# A nanobody loop against an Mrr-like N-terminal domain

A tyrosine on a helix near the target's N terminus was the most distinctive residue of this site, offering both an aromatic face and a hydrogen-bonding partner. The target was a restriction system protein Mrr-like N-terminal domain-containing protein from Candidatus Muproteobacteria, and the binder was a 124-residue nanobody. All structures and binding effects described here were computed, not measured.

Target sequence: MNERRFVKQYAKSLSGGPKKFVAILAYLAKGDTSKEVSLNEIEQLWNRTSSKALLGMKFNRFFPTTAKEHGWVNSRKRGLYSLDRSWKDIFSND

Starting nanobody: QVQLQESGGGLVQAGGSLRLSCAASGRTSSIKAMGWFRQAPGKEREFVATVSWSGGSTVYADFVKGRFTLSRDNAKNMVYLQMNSLKPEDTAVYYCGASLLVLRGDPLFFIDYWGQGTQVTVSS

This is the structural model for those sequences.
């Protein structure tokens, strides 16, 4: 599945940037909680898919921080993120 | 906490049919989708067909081309794969998968539970 189709199907409908950040990380990590992904790679994918028809918002540097505070992602090294095993909670209704 | 058990695999001649079954047990109330996947020797596991409980939509891989039909029995937490017009290239281990999320596009990394698989072999 390409990144635009994934964003349209899974990320577009998420409420807020922090959940969308987690979805982009999940796509790049292919759901593997042991895989670390650079913030740069996440932001690059975000920027390619930020249009109104897709993510519909610009990347905000607080999104990773908020995602980490919710426990959906982990960061052991600056600029690297991995999925927490709870990451699919972003799809729970608010 | 969910167990999946496949059955119905076997050896069949090209052009033949098989019906696969998958039973879910354990904490099945949390399951939002189930489906079928397959893996041939030396290849990556690939999506065959999925159905989501909410919304009821069924999605098929392009290679299915109407030959396979996924059906479900929500009361029994069962899904079935009716495979018709089988070809030698359909030879693979077929896996049942279950997700705690409604599935849409590429379901593979959203699968939370896997069965052990059932071998399907199609001879020419």
């Amino acid at each position: 599945m390409n990144e635009r189709r994934f964003v349209k199907q899974y990320a577009k409908s998420l409420s807020g940037g922090p959940k969308k950040f987690v979805a982009i990380l999940a796509y790049l990590a292919k759901g593997d909680t042991s895989k670390e992904v650079s913030l740069n790679e996440i932001e690059q994918l975000w920027n390619r898919t930020s249009s109104k028809a897709l993510l519909g918002m610009k990347f905000n540097r607080f999104f990773p921080t908020t995602a980490k505070e919710h426990g959906w992602v982990n960061s052991r090294k600056r600029g690297l993120y991995s999925l927490d095993r709870s990451w699919k909670d972003i799809f729970s209704n608010d | 906490q969910v167990q999946l058990q496949e059955s119905g695999g076997g050896l069949v001649q090209a052009g033949g049919s098989l019906r696969l079954s998958c039973a879910a047990s354990g904490r099945t109330s949390s399951i939002k989708a189930m489906g079928w996947f397959r893996q041939a020797p030396g290849k990556e596991r690939e999506f065959v067909a999925t159905v989501s409980w909410s919304g009821g939509s069924t999605v098929y891989a392009d290679f299915v081309k109407g030959r396979f039909t996924l059906s479900r029995d929500n009361a029994k937490n069962m899904v079935y794969l009716q495979m018709n017009s089988l070809k030698p290239e359909d030879t693979a281990v077929y896996y049942c998968g279950a997700s705690l999320l409604v599935l849409r596009g590429d379901p593979l990394f959203f699968i939370d539970y896997w069965g052990q698989g059932t071998q399907v072999t199609v001879s020419s």

Residues are numbered sequentially along each chain, without an antibody numbering scheme.

The starting nanobody met the target through CDR3. The backbones of its Arg104 and Gly105 hydrogen-bonded to that tyrosine, Tyr10, while Arg104 also engaged target Gln9 and Asp106 touched target Met1. Binder Phe109 sat among target Phe6, Ala26, Tyr27, Lys30, Gly31 and Trp87, and its neighbour Phe110 lay against target Phe6, Tyr10, Trp87 and Phe91, with a backbone hydrogen bond to Lys88. Binder Leu101 rested on target Lys88 and Phe91, and binder Asp112 formed a salt bridge with the same lysine. Each step was made on the working design, meaning the best one up to that point.

## The aromatic surface around target Phe6 and Trp87

The first step combined R104H, D106G and F110A. The complex with this variant was predicted to be less tight than the starting one. No reliable pose emerged, so the new contacts were unknown. The changes removed the side chains that had met target Gln9, Met1 and the aromatic cluster, and any of those losses could have mattered. The starting design stayed.

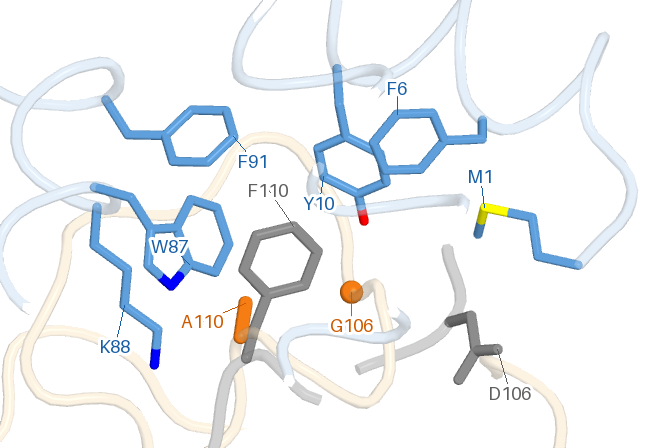
Binder changes F110A and D106G, with old side chains in gray, new ones in orange, and target Met1, Phe6, Tyr10, Trp87, Lys88 and Phe91 in blue. Each close-up shows one of several predicted models, with close polar atoms joined by dashes; the text follows the consensus of the predictions, so the two can differ.

After D106Q and F109L, the nanobody was expected to bind more loosely, and the pair was dropped. This variant could not be placed with confidence either. Leucine may have filled the pocket between target Phe6, Tyr27 and Trp87 less well than a flat ring, but the simultaneous loss of charge at binder position 106 left the cause open.

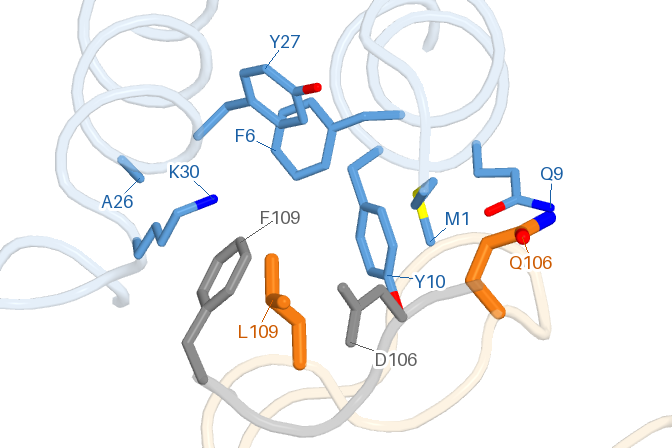
F109L and D106Q laid onto the earlier design's pose, with target residues including Met1, Phe6, Tyr10, Tyr27 and Lys30.

Next came S52G, L103I and F110L: a predicted improvement, and all three were carried forward. Binder position 52, in CDR2, had no stable target contact before or after, and position 103 only grazed target Tyr10 in either form. Leu110 kept the contact with Tyr10 and the backbone hydrogen bond to target Lys88, but gave up the ring's contacts with Phe6, Trp87 and Phe91. Binder Leu101 also came away from Lys88, and Arg104 lost its hydrogen bond to the backbone of target Gln9. These thinner contacts did not explain the gain, and no single change could be credited.

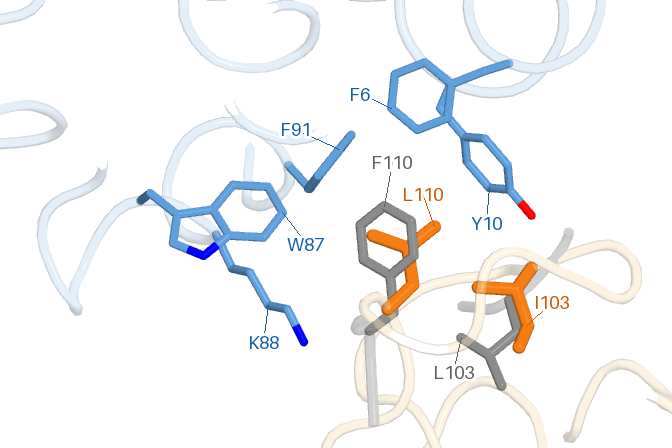
F110L and L103I beside target Phe6, Tyr10, Trp87, Lys88 and Phe91.

The F109W variant formed a tighter predicted complex and became the working design. Tryptophan met the same target residues as phenylalanine had: Phe6, Ala26, Tyr27, Lys30, Gly31 and Trp87. A backbone hydrogen bond that Phe109 had been making to target Lys88 disappeared, while binder Leu101 returned to that lysine. The larger indole probably filled the pocket more completely, covering more of its aromatic walls and the aliphatic stem of Lys30.

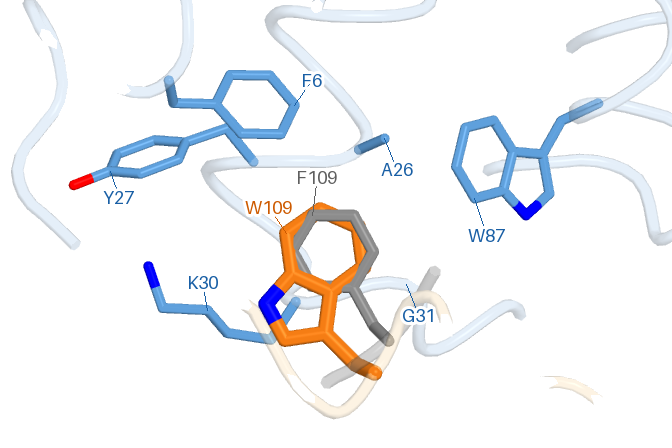
F109W among target Phe6, Ala26, Tyr27, Lys30, Gly31 and Trp87.

## Target Lys88, Phe91 and the adjoining pocket

After L101I, the nanobody was predicted to bind more tightly, and the change was kept. Both isomers lay against target Lys88 and Phe91, so the contacts alone did not account for the difference. Isoleucine branches at the beta carbon, which may have steadied this part of CDR3 or fitted the lysine stem and phenyl ring more closely.

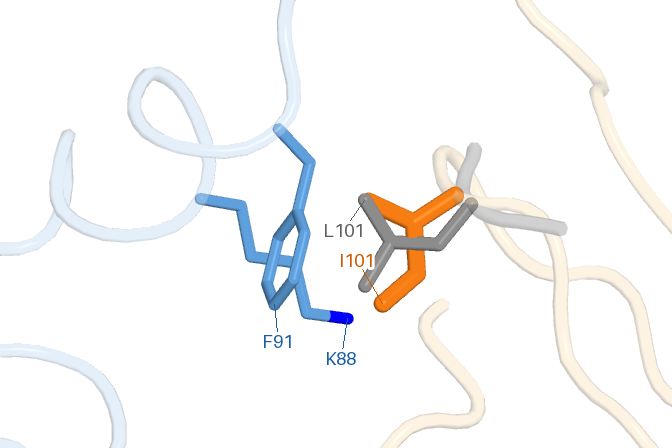
L101I beside target Lys88 and Phe91.

The following step brought I103L, W109F and L110F: a large predicted regression, and the working design stood. All three restored starting residues. Binder Ile103 had by now settled against target Tyr10, whereas leucine only brushed it. Phe109 kept the partners of tryptophan with a smaller ring. Leu110 had been touching target Tyr10 and Trp87; phenylalanine added Phe6 and Phe91, and binder Arg104 gained packing against Tyr10. Touching more residues evidently did not make a better design. Giving up the indole probably contributed, since F109W had helped on its own, but the shares of the other changes were unresolved.

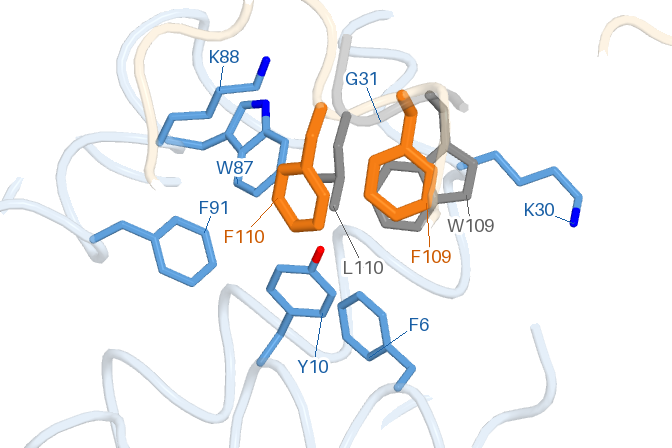
W109F and L110F with target Phe6, Tyr10, Lys30, Gly31, Trp87, Lys88 and Phe91.

## The N-terminal helix at target Gln9 and Tyr10

With R104K and P107G, the modelled complex was far less tight, and neither change was retained. Binder Arg104 had been making backbone hydrogen bonds to target Gln9 and Tyr10, and lysine kept only the one to Tyr10. Binder Pro107 had nestled against target Met1, Phe6 and Tyr10, while glycine scarcely reached the tyrosine. Binder Ile101 also lost contact with target Lys88. Replacing proline with glycine removes both a nonpolar ring and a backbone restraint, a plausible cost here, though it could not be separated from that of the lysine.

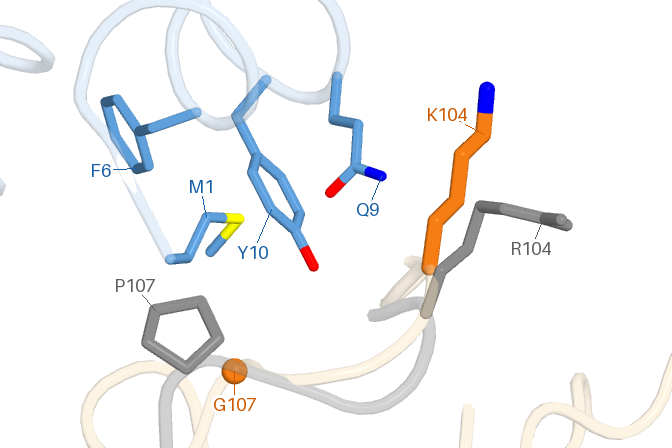
R104K and P107G beside target Met1, Phe6, Gln9 and Tyr10.

After R104F and D106E, the nanobody was expected to bind more tightly, and both entered the working design. Phe104 lay against target Gln9 and Tyr10, retaining the backbone hydrogen bond to Tyr10 but not the one to Gln9. Glu106 preserved the aspartate's backbone bond to Tyr10, while losing its contact with target Met1 and a salt bridge it had formed with target Arg5. The new ring against the helix may have outweighed those polar losses, although neither change was tested alone.

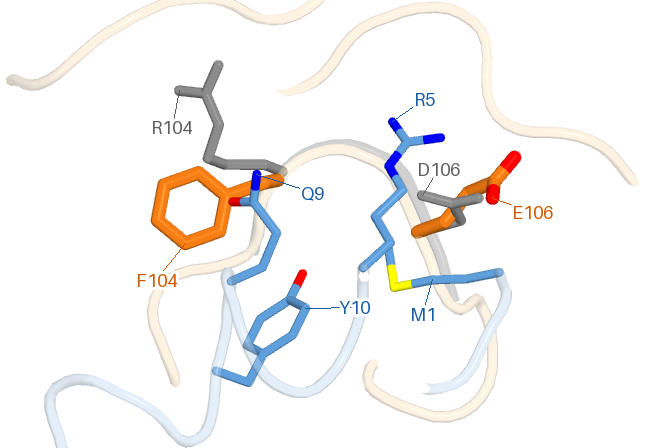
D106E and R104F with target Met1, Arg5, Gln9 and Tyr10.

## The flanks of CDR3 beside target Lys88

Then came I101E: a large step backward in predicted binding, so isoleucine stayed. Glutamate still lay against target Lys88 and Phe91, but made no salt bridge with the lysine. Elsewhere, binder Val102 gained contacts with target Tyr10 and Phe91, Glu106 paired with target Arg5, and Leu110 left target Trp87. The likely penalty was a carboxylate partly stripped of water on a nonpolar patch. A nearby lysine does not always call for an acid, because its hydrocarbon stem can be the surface on offer.

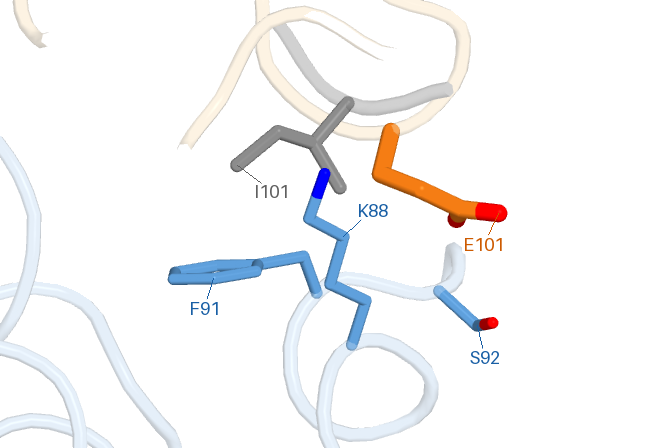
I101E beside target Lys88, Phe91 and Ser92.

The complex carrying S99L, I101L and D112I was computed to be much weaker, and the variant was set aside. It gave no dependable pose. In the working design, Ser99 had just reached target Lys88, Ile101 had covered Lys88 and Phe91, and Asp112 had paired with the lysine's charge. Isoleucine at 112 could not form that salt bridge, leucine at 101 undid an earlier gain, and leucine at 99 may have crowded the loop. Their separate costs were unknown.

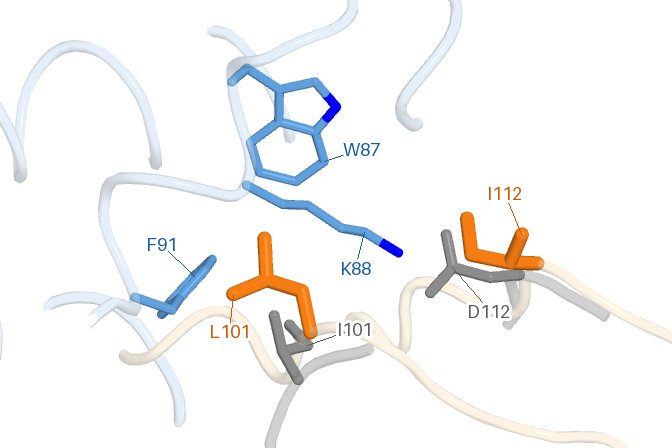
I101L and D112I laid onto the earlier design's pose, with target Trp87, Lys88 and Phe91.

## The periphery of the interface

After V59P, the nanobody was predicted to bind more loosely, and valine was retained. This CDR2 position had no persistent target contact with either residue, so the interface offered no explanation. Proline lacks an amide hydrogen and restricts the backbone, and it may have disturbed the nanobody's own structure.

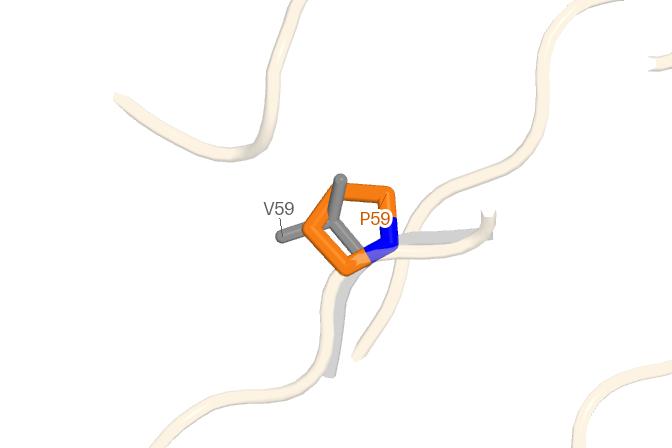
V59P in the binder, with no target residue close enough to be drawn.

For V102E, the prediction was essentially no change, and the working design kept valine. Both residues only skimmed target Tyr10. The carboxylate presumably remained in water, which would explain why a charge so costly at binder position 101 was tolerated next door.

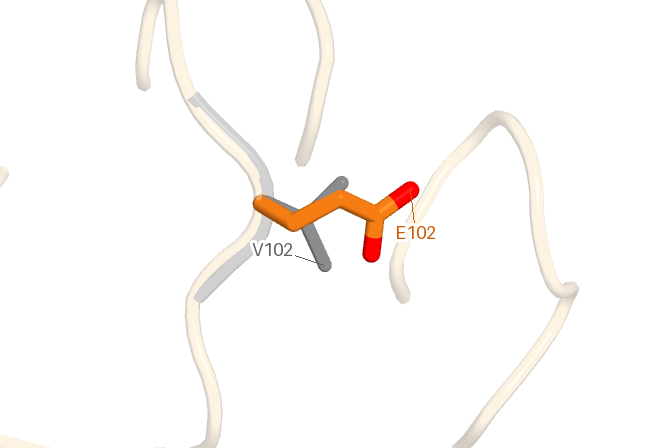
V102E in the binder, with no target residue near enough to be shown.

## Binder position 110, between target Tyr10 and Trp87

The L110G variant gave a far weaker predicted complex and was discarded. Leucine had lain against target Tyr10 and Trp87 while its backbone hydrogen-bonded to Lys88; with glycine, the nanobody had no trustworthy placement. Glycine could in principle make the same backbone bond, so the loss probably reflected missing side-chain packing, a more flexible loop, or both.

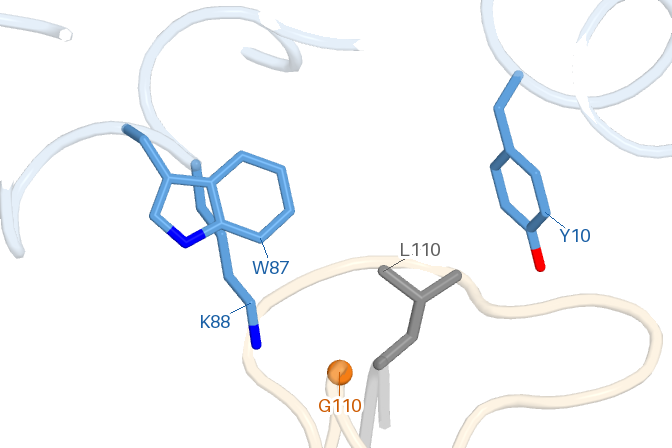
L110G beside target Tyr10, Trp87 and Lys88.

After I101L, V102I and L110I, the nanobody was expected to bind much more loosely, and none was adopted. Its pose was too uncertain for contacts to be read. Binder Val102 had been marginal to the interface, whereas Ile101 and Leu110 had together covered target Tyr10, Trp87, Lys88 and Phe91. That made the isomer swaps the likelier culprits, though this step could not distinguish them.

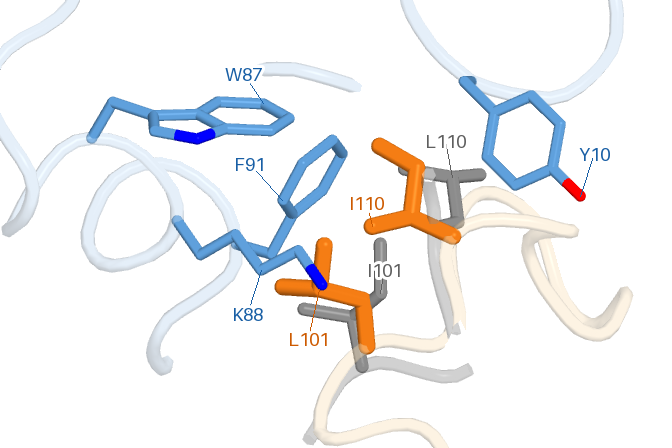
L110I and I101L laid onto the earlier design's pose, with target Tyr10, Trp87, Lys88 and Phe91.

Another step joined S99V, F104Y and L110E: a steep predicted decline that left the working design in place. No convincing pose was found. Glutamate put a charge where leucine had met target Tyr10 and Trp87, which seemed the most probable cause. The added hydroxyl on the ring that had faced target Gln9 and Tyr10, or the branched residue near target Lys88, could also have contributed.

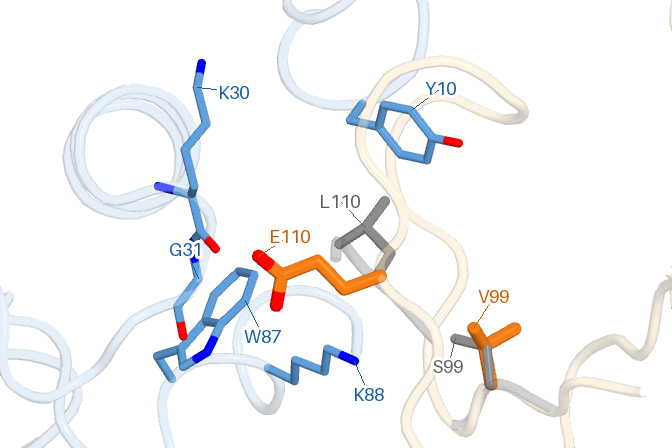
L110E and S99V laid onto the earlier design's pose, with target Tyr10, Lys30, Gly31, Trp87 and Lys88.

With L110I alone, the complex was predicted to be far less tight, so leucine remained. The variant could not be positioned reliably, leaving the fate of the contacts with target Tyr10, Trp87 and Lys88 unknown. Since the isomers have the same size and similar hydrophobicity, shape was the likely issue: beta branching may have crowded the backbone where it bonded to Lys88. The very substitution that had helped at binder position 101 was harmful here.

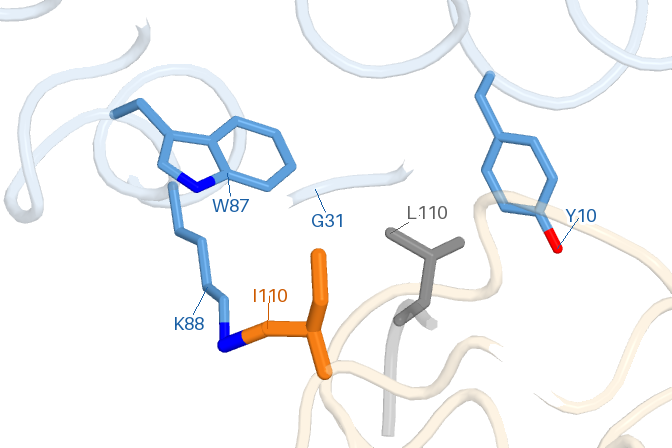
L110I with target Tyr10, Gly31, Trp87 and Lys88.

## The interface as a whole

The best design carried S52G, L101I, L103I, R104F, D106E, F109W and F110L. It was predicted to bind far better than the starting nanobody, and its interface was modelled with confidence.

Final nanobody: QVQLQESGGGLVQAGGSLRLSCAASGRTSSIKAMGWFRQAPGKEREFVATVGWSGGSTVYADFVKGRFTLSRDNAKNMVYLQMNSLKPEDTAVYYCGASLIVIFGEPLWLIDYWGQGTQVTVSS

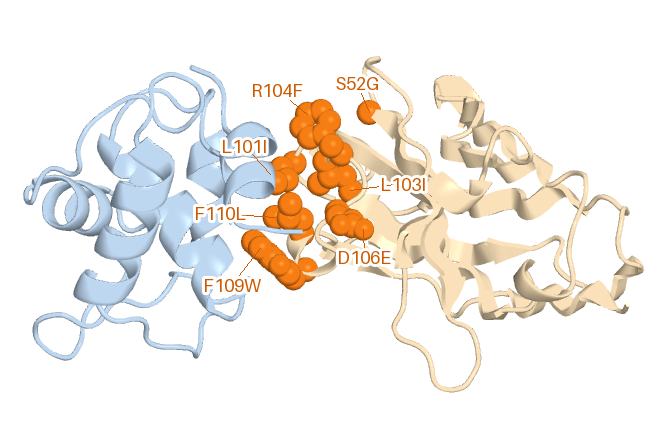
The whole final complex, with the target in pale blue, the binder in pale orange and the side chains that differ from the start as orange spheres.

The predictions favored a largely nonpolar CDR3 surface, pinned by polar bonds to target Tyr10 and Lys88. At binder position 109 they preferred a large aromatic, tryptophan, for the pocket lined by target Phe6, Tyr27 and Trp87. They favored leucine at 110, against target Tyr10 and Trp87, and isoleucine at 101, against target Lys88 and Phe91. Each of these preferences had support from a single change. The evidence was less direct for phenylalanine at 104 along target Gln9 and Tyr10, glutamate at 106 with its backbone bond to Tyr10, proline at 107 against Met1, Phe6 and Tyr10, and aspartate at 112 paired with Lys88, because those positions were only altered in combination.

The predictions argued against an acid at binder position 101, glycine or isoleucine at 110, and proline at 59. Combinations that shrank 109, charged 110, or removed Pro107 or Asp112 also fared poorly. On this target they appeared to reward the shape of each nonpolar side chain more than the number of residues it touched.